Mutations in a minibinder against a Chitinophagaceae peptidase S24/S26A/S26B/S26C domain-containing protein

The target is a peptidase S24/S26A/S26B/S26C domain-containing protein from Chitinophagaceae, possibly a single domain of it.

Target sequence: MESPNQKGLKDLEAVLGKPRSYIDAEDKIPGEQYYWFPNQGNSMNDGTAQSIPAGSLVLGRLLTINSIQDVPLHRPAVFIIDYTGEQFCLLKSACAIKTADNAATGSASPLLCLRSYNPDPGYEDLWVPFRHFNYIFVVERVRLPNGNEFVPVQKEIVR

Starting binder sequence: MLSEKEFYDEMGKKYHKHLVQFFKNKGYTDPDDIEKAIKEELLKLAKLYQKDPNEGEIKLLLIANANGEVS

This is the structural model for those sequences.
């Protein structure tokens, strides 16, 4: 269910502040935790109807993940990653799973591929060992800077 | 595998816009302070890359693609 990284669990409120999901989600599934994340980057800005430009808010639903196979693919999600003592918040689309094999340790973590909608240089696929993921939120709604909202669809980016 | 200098130069050029945005998201406003912070970060990343290229690349990409640090 939760990440084996107990440090990440303690830090959710510190990472997010007070979650905005406790305030307003009219389409909220009872018992689920929702957060409005500000989007300050352009990784999901590709100029299409599904683009998430800088200045948008994204409504994420916290997922219960038992294994990497539970991660929803080909749709926007917010990933909270703890790597080398730093915590990162990324808005990406998970697009692939790869088993990392490390015979020397016998405990290799599978890898999750994070893909941007934005095709520009610098938004290449990022393969991160799954053990570093503290939280994953599926994006269920985007609020654009102009106040209009949309619901993301499943969108596979082929690269 | 890039050398330390090649990593610094090539990744600094390729990801400059992303690095600028990363430090703006951290609250930097002065362009000279941002450039200094980028140079310092790239040096750290280049050294990490020399010790472990996969770790250096992952860390660089996490920085370049961060949606902002939590306020």
């Amino acid at each position: 269910m939760e990440s084996p990284n107990q440090k990440g669990l303690k830090d959710l409120e510190a990472v997010l502040g007070k979650p905005r999901s406790y305030i307003d989600a009219e389409d909220k599934i009872p018992g689920e935790q929702y957060y409005w994340f500000p989007n300050q980057g352009n990784s999901m800005n590709d100029g299409t109807a599904q683009s998430i430009p800088a200045g948008s808010l994204v409504l994420g639903r916290l997922l219960t993940i038992n294994s990497i196979q539970d991660v929803p693919l080909h749709r926007p999600a917010v990933f909270i990653i703890d790597y080398t003592g730093e915590q990162f918040c990324l808005l990406k689309s998970a697009c692939a799973i790869k088993t990392a094999d490390n015979a020397a340790t016998g405990s290799a973590s599978p890898l999750l591929c994070l893909r941007s909608y934005n095709p520009d240089p610098g938004y290449e696929d990022l393969w991160v060992p799954f053990r570093h993921f503290n939280y994953i939120f599926v994006v269920e709604r985007v609020r654009l800077p102009n106040g209009n909202e949309f619901v993301p669809v499943q969108k596979e980016i082929v690269r | 595998m890039l050398s330390e200098k090649e990593f610094y130069d090539e990744m600094g050029k390729k990801y400059h816009k992303h690095l600028v945005q990363f430090f703006k998201n951290k609250g930097y406003t002065d362009p000279d302070d941002i450039e200094k912070a980028i140079k310092e970060e790239l040096l750290k990343l280049a050294k990490l890359y020399q010790k472990d290229p996969n770790e250096g690349e992952i860390k660089l990409l996490l920085i370049a693609n961060a949606n902002g640090e939590v306020s």

All structures and all statements about binding here come from computation, and none rests on experimental measurement.

The first variant introduces Y15K, A66I and V70W into the starting binder. Tyr15, in helix 1, rests on the target's Gly122 and hydrogen-bonds to Glu124. In the binder's C-terminal loop, Ala66 grazes target Phe88 and Cys89, and Val70 meets Leu16. The variant is predicted to bind far worse. It cannot be placed reliably on the target, so the fault cannot be traced to one mutation. The starting design remains the current lead.

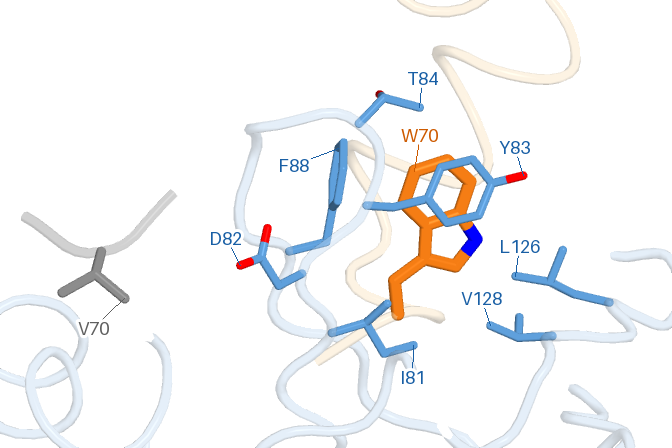
V70W, overlaid on the earlier pose near target Tyr83, Phe88 and Leu126, with the old side chain gray, the new one orange and target residues blue. These views use one predicted model apiece and draw its polar contacts as dashes; only those that persist from model to model count as bonds in the text.

The next variant combines H18R, N54E and E55K. His18, in helix 1, lies against target Gly122 and Tyr123. Asn54 and Glu55, in helix 3, only brush target Tyr83, with Glu55 also near Thr84. Computed binding goes up, and all three mutations enter the current lead. Arg18 stays against Tyr123 and hydrogen-bonds to the Gly122 backbone, while Glu54 and Lys55 remain peripheral. Binder Asn65 gains contact with target Leu90, and Tyr15 loses its bond to Glu124. Arginine's long reach to the backbone may help, but its effect is not isolated.

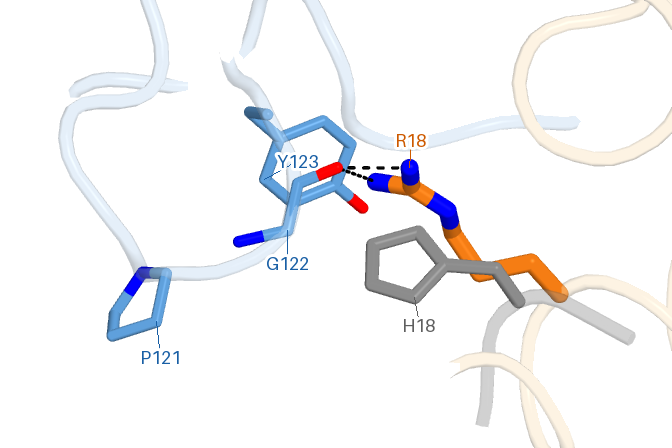
H18R beside target Pro121, Gly122 and Tyr123.

N65W and A66D alter the point where helix 3 meets the loop. Asn65 touches target Leu90 and hydrogen-bonds to Lys92, and Ala66 sits lightly by Phe88, Cys89 and Leu90. This pair comes out behind in the prediction. The binder shifts, bringing Trp65 against target Ile81, Tyr83, Val128, Pro129 and His132, while Asp66 finds no stable partner and Arg18 loses its backbone bond. Either the bulky indole or a charge beside hydrophobic residues could disfavor the earlier pose.

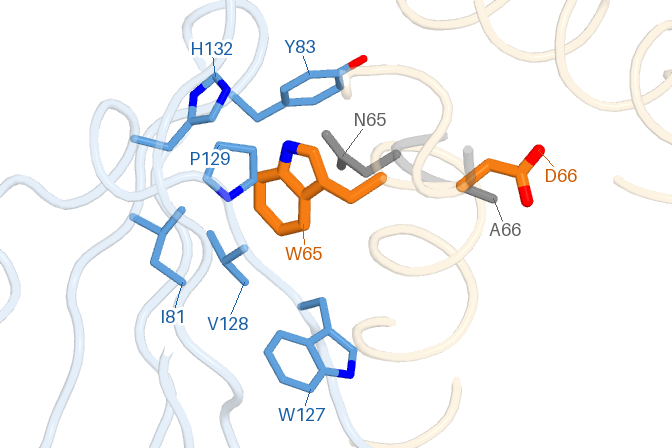
N65W and A66D, with the old binder overlaid on the new pose, near target Ile81, Tyr83, Pro129 and His132.

I58T changes a helix 3 residue that leans on target Tyr83. Computed binding is essentially unchanged, and the current lead keeps isoleucine. Thr58 maintains the contact, suggesting that a smaller beta-branched side chain suffices here.

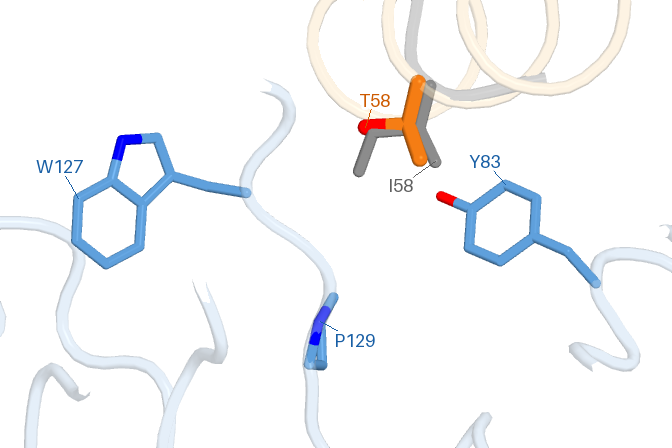
I58T with target Tyr83, Trp127 and Pro129.

K55S, L62V and N67A are made together. Lys55 skims target Tyr83, while Leu62, in helix 3, nestles among Ile81, Tyr83, Phe88 and Leu90. Asn67, in the loop, touches target Asn39 and hydrogen-bonds to the backbone of Pro38, Gln40 and Cys89. The variant falls far behind in the prediction and yields no dependable pose. Shortening Leu62 and removing the Asn67 amide are both plausible causes.

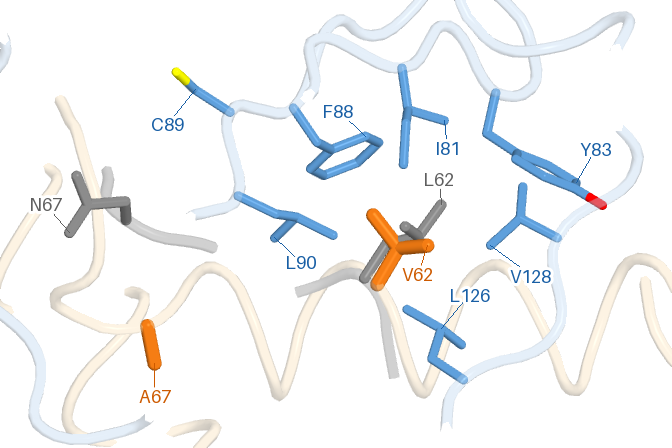
L62V and N67A with target Ile81, Tyr83, Phe88, Cys89 and Leu90.

L61Y replaces a helix 3 leucine that contacts target Leu126. The variant is predicted to bind worse. Tyr61 keeps that contact, reaches target Leu90 and Lys92, and hydrogen-bonds to the lysine. These added contacts do not explain the decline.

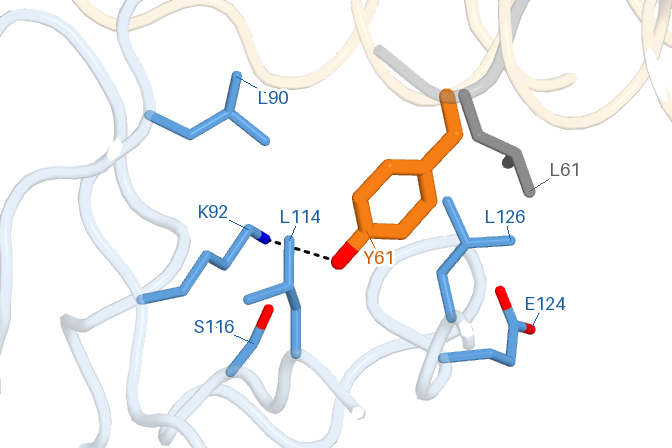
L61Y with target Leu90, Lys92 and Leu126.

L62E puts a carboxylate in place of the binder leucine surrounded by target Ile81, Tyr83, Phe88 and Leu90. Computed binding goes down sharply. No trustworthy complex emerges, probably because this hydrophobic patch needs a nonpolar occupant and cannot offset the cost of burying a charge.

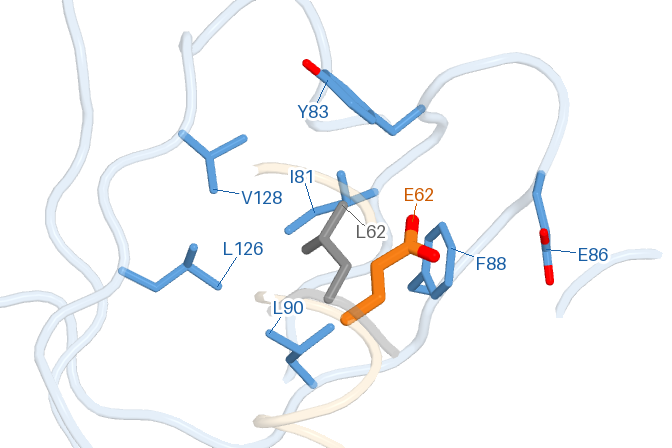
L62E, overlaid on the earlier pose, with target Ile81, Tyr83, Phe88 and Leu90.

G68I adds a side chain in the loop, where Gly68 has only marginal contact with target Gln40 and Cys89. The variant is predicted to bind better and becomes the current lead. Ile68 settles among target Phe37, Asn39, Val78, Cys89, Leu90 and Leu91, and forms a main-chain hydrogen bond with Cys89. Nearby, binder Ala66 now meets Phe88, and Asn67 trades its contacts with Pro38 and Asn39 for Gly41 and a main-chain bond to Gln40. Binder Asn25 loses a bond to Gln40. Isoleucine appears to fit a largely hydrophobic pocket among the target's strands that glycine leaves empty.

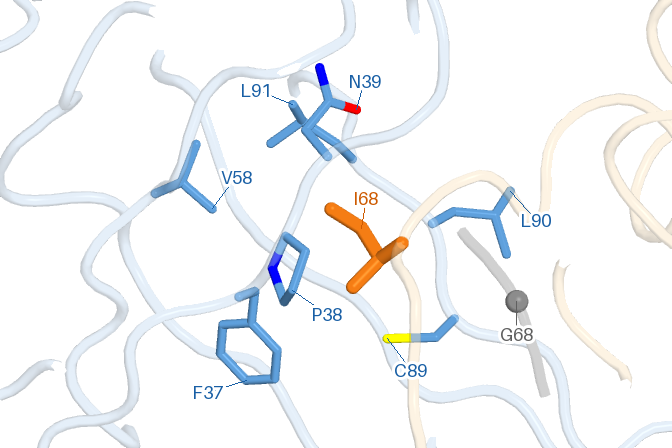
G68I, with the old binder overlaid on the new pose, among target Phe37, Asn39, Cys89, Leu90 and Leu91.

Another variant carries R18W, I63S and N65H. Arg18 bonds to the target's Gly122 backbone and lies along Tyr123, Ile63 in helix 3 touches Phe88, and Asn65 engages Leu90 and Lys92. The prediction is about level, so the current lead stands. Trp18 covers target Asp120, Gly122 and Tyr123 and hydrogen-bonds to the tyrosine. His65 keeps the Lys92 bond and adds one to the Gly122 backbone, while Ser63 scarcely reaches Phe88. Each change may be tolerated, or gains and losses may cancel.

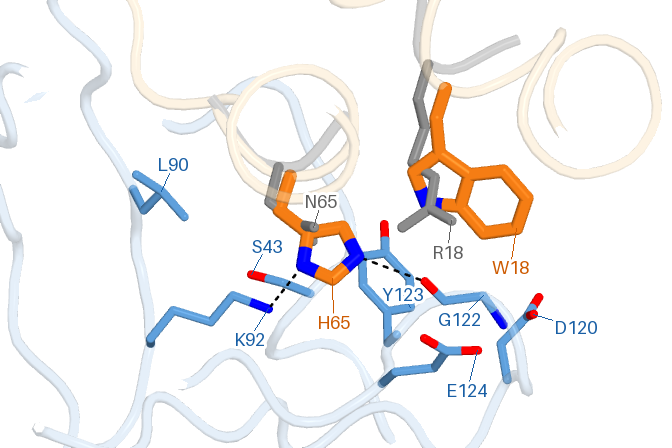
N65H and R18W with target Lys92, Asp120, Gly122 and Tyr123.

K55L and I58E both face target Tyr83, which Lys55 brushes and Ile58 contacts more fully. Computed binding goes down. Both new side chains lie against the tyrosine, and Glu58 hydrogen-bonds to it. However, binder Lys14 loses its salt bridge to Glu124 and Leu62 loses contact with Leu126, although Asn65 gains it. A charge at 58 may suit this aromatic surface poorly, but the two mutations are not separated.

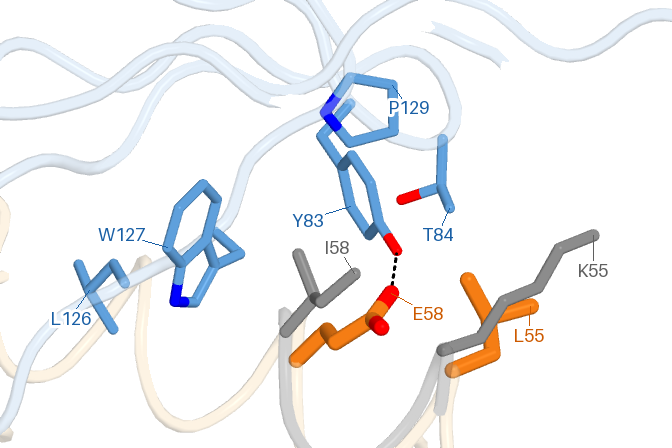
I58E and K55L with target Tyr83, Thr84 and Leu126.

N67H and E69I flank binder Ile68. Asn67 touches target Gly41 and makes main-chain bonds with Gln40 and Cys89. Glu69 lies on target Pro38, pairs with its backbone and hydrogen-bonds to Gln40. The variant comes out ahead in the prediction, and both mutations join the current lead. His67 reproduces the asparagine's contacts, and Ile69 keeps those with Pro38 while resting against Gln40 without the hydrogen bond. A beta-branched residue may favor an extended backbone here, though the contacts change too little to assign the gain.

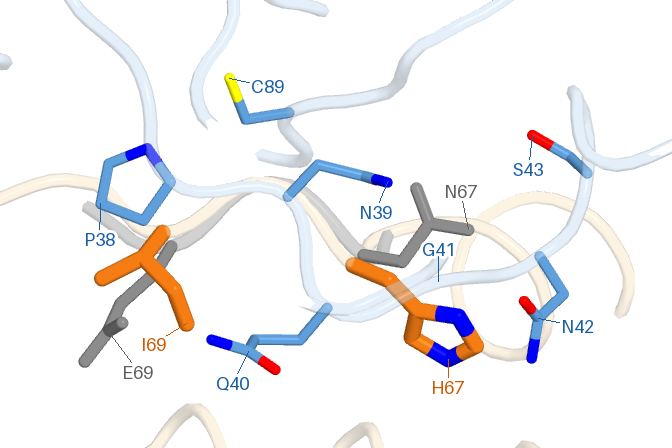
N67H and E69I with target Pro38, Gln40, Gly41 and Cys89.

R18E and I68R change two distant binder sites. Arg18 engages target Gly122 and Tyr123, and Ile68 fills the pocket around Phe37, Val78 and Leu91. This variant is predicted to bind much worse. Glu18 has no consistent contact, and Arg68 is out of the pocket, just grazing target Pro38. Binder Tyr15 and Ala66 also lose their partners. A long, charged side chain probably cannot occupy the pocket, and glutamate may be unwelcome near the target's acidic Asp120 and Glu124.

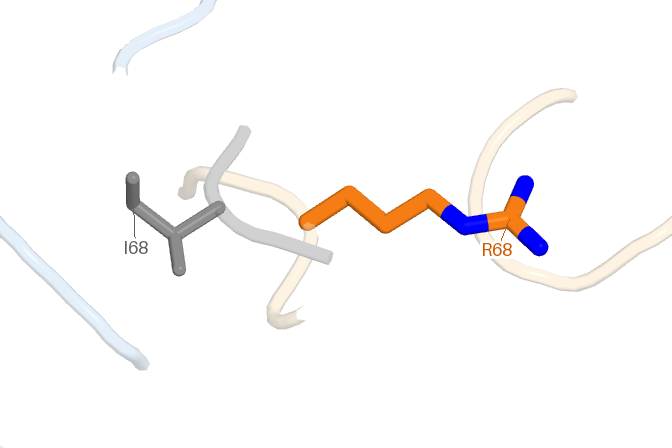
I68R, with the old binder overlaid on the new pose and no target residue near enough to draw.

A66L enlarges the loop residue that rests against target Phe88. Computed binding goes down steeply. Leu66 still touches Phe88, but binder Phe22 no longer does, Asn65 leaves Leu90, and His67 loses its main-chain bond to Cys89. The space seems too tight for leucine, which may push its neighbors off the target.

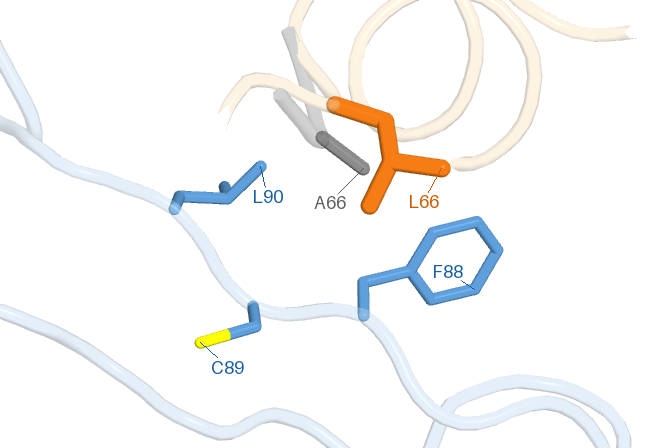
A66L with target Phe88, Cys89 and Leu90.

L61D returns to the binder leucine beside target Leu126. The variant comes out behind in the prediction. Asp61 still contacts Leu126, but the bonds from binder Tyr15 to Glu124 and from His67 to Cys89 disappear. Since tyrosine also fares worse, the site may prefer a medium-sized aliphatic side chain.

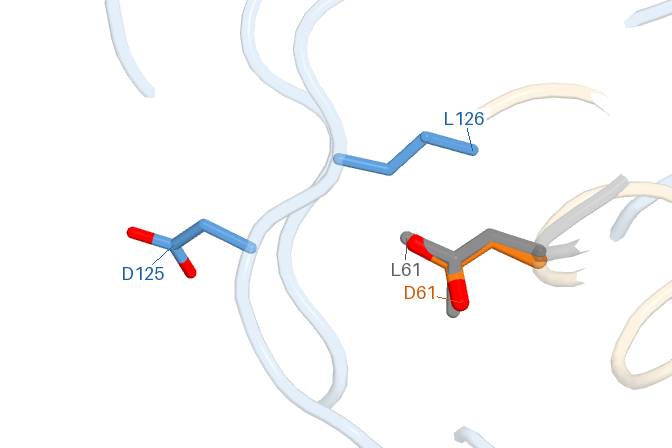
L61D with target Asp125 and Leu126.

N65Y is paired with I68L. Asn65 contacts target Leu90 and hydrogen-bonds to Lys92, while Ile68 occupies the pocket and pairs with the Cys89 backbone. The variant is predicted to bind worse. Leu68 touches the same residues as isoleucine. Tyr65 extends to target Tyr123 and Leu126 and exchanges the Lys92 bond for bonds to the Gly122 and Glu124 backbone. Binder His67 loses its bond to Cys89, hinting that the larger ring or the altered branching disturbs the loop.

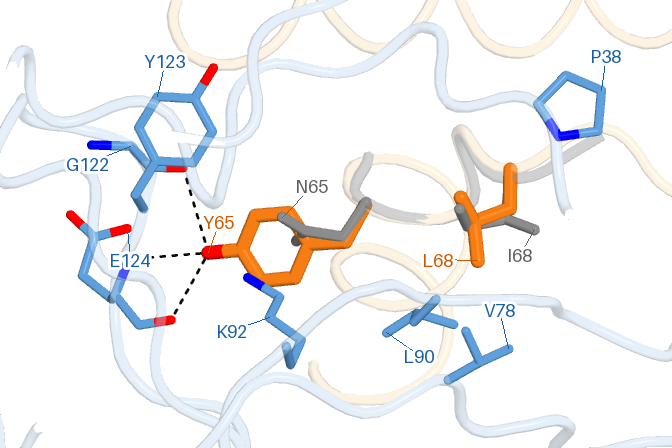
I68L and N65Y with target Val78, Leu90, Lys92, Gly122 and Glu124.

L62A trims the binder side chain that spans target Ile81, Tyr83, Phe88, Leu90 and Leu126. In the prediction, it lands far behind the current lead. Ala62 reaches only Phe88, and binder Asn65 and Ile68 both lose Leu90. Together with L62E, this suggests that the patch requires both the size and the nonpolar character of leucine.

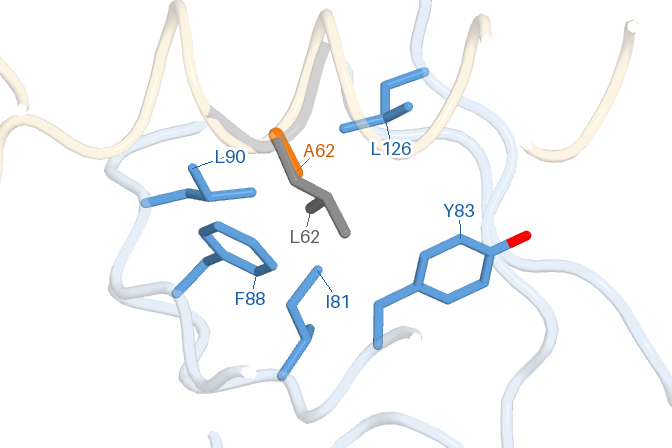
L62A with target Ile81, Tyr83, Phe88, Leu90 and Leu126.

F22L and N65S shrink two binder residues: Phe22, in helix 1, touches target Phe88, and Asn65 engages Leu90 and Lys92. Computed binding holds about steady, and neither mutation is retained. Leu22 makes no lasting contact, whereas Ser65 preserves the Leu90 contact and the Lys92 bond. The binder's Lys26 salt bridge to Glu86 and His67 bond to Cys89 are lost, while Asn25 and His67 gain side-by-side contact with Gln40. A small polar residue appears adequate at 65, and losing the Cys89 bond does not always lower the prediction.

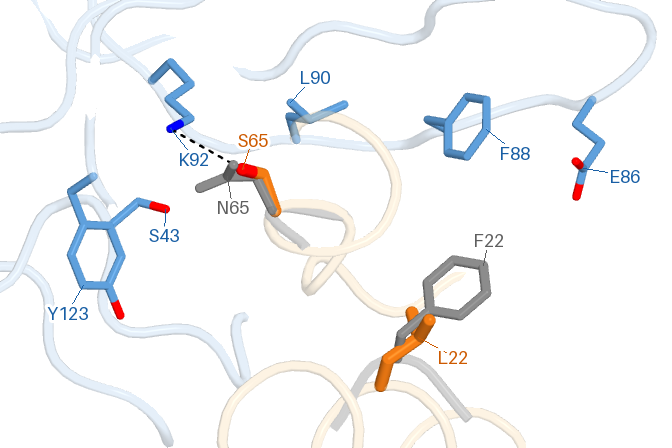
N65S and F22L with target Phe88, Leu90 and Lys92.

I68F places an aromatic ring at the binder position that contacts target Phe37, Asn39, Val78, Cys89, Leu90 and Leu91. The variant is predicted to bind far worse. Phe68 touches Phe37, Pro38 and Cys89 and keeps its main-chain bond, but misses Val78, Leu90 and Leu91. Binder Ile69 also comes away from Pro38. The rigid ring is probably too large to enter the pocket fully.

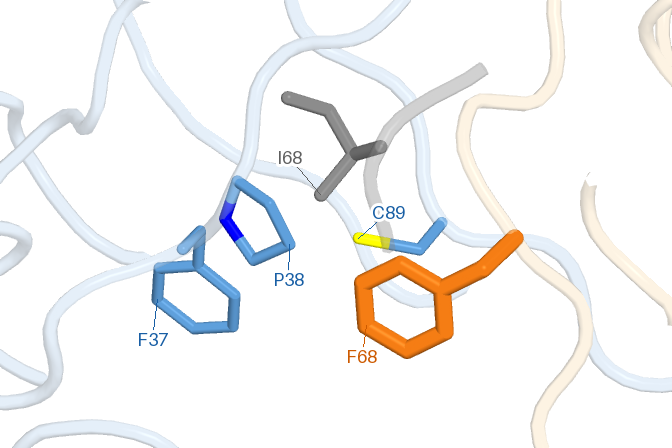
I68F, with the old binder overlaid on the new pose, beside target Phe37, Pro38 and Cys89.

The best design overall carries H18R, N54E, E55K, N67H, G68I and E69I. It is predicted to bind far better than the starting binder, with a confidently modelled interface.

Final binder sequence: MLSEKEFYDEMGKKYHKRLVQFFKNKGYTDPDDIEKAIKEELLKLAKLYQKDPEKGEIKLLLIANAHIIVS

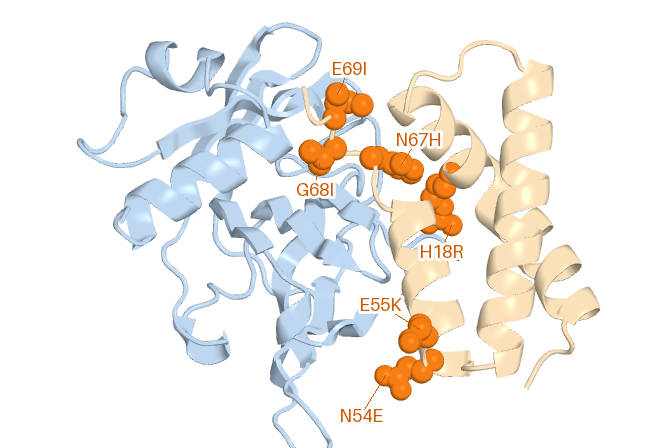
The final complex, with the target pale blue, the binder pale orange and side chains that differ from the start as orange spheres.

Against this target, the predictions favor two well-fitted aliphatic anchors. Binder Leu62 covers the patch formed by target Ile81, Tyr83, Phe88, Leu90 and Leu126, and Ile68 fills the pocket around Phe37, Val78 and Leu91. Binder position 66 does best with a small alanine against Phe88, and position 61 with leucine against Leu126. Residues 67 to 69 hold the target's Pro38, Gln40 and Cys89 through main-chain bonds, with His67 and Ile69 favored as a pair.

Around this core, the predictions allow more variety. Binder position 65 appears to suit a modest polar residue that can bond to target Lys92, and position 58 accepts isoleucine or threonine against Tyr83. Arginine at 18, or possibly tryptophan, serves the target's Gly122–Tyr123 loop. The modelled salt bridges from binder Lys14 to Glu124, and from Lys26 and Lys59 to Glu86, are not tested directly.

The predictions argue against shrinking or charging position 62, enlarging 66, placing an aromatic ring at 68, and using tyrosine or aspartate at 61. Arginine at 68, tryptophan or tyrosine at 65, and glutamate at 18 or 58 are also suspect, though each appears only alongside another mutation. Extra contacts alone do not ensure better computed binding, and the fit of the anchors seems to matter more.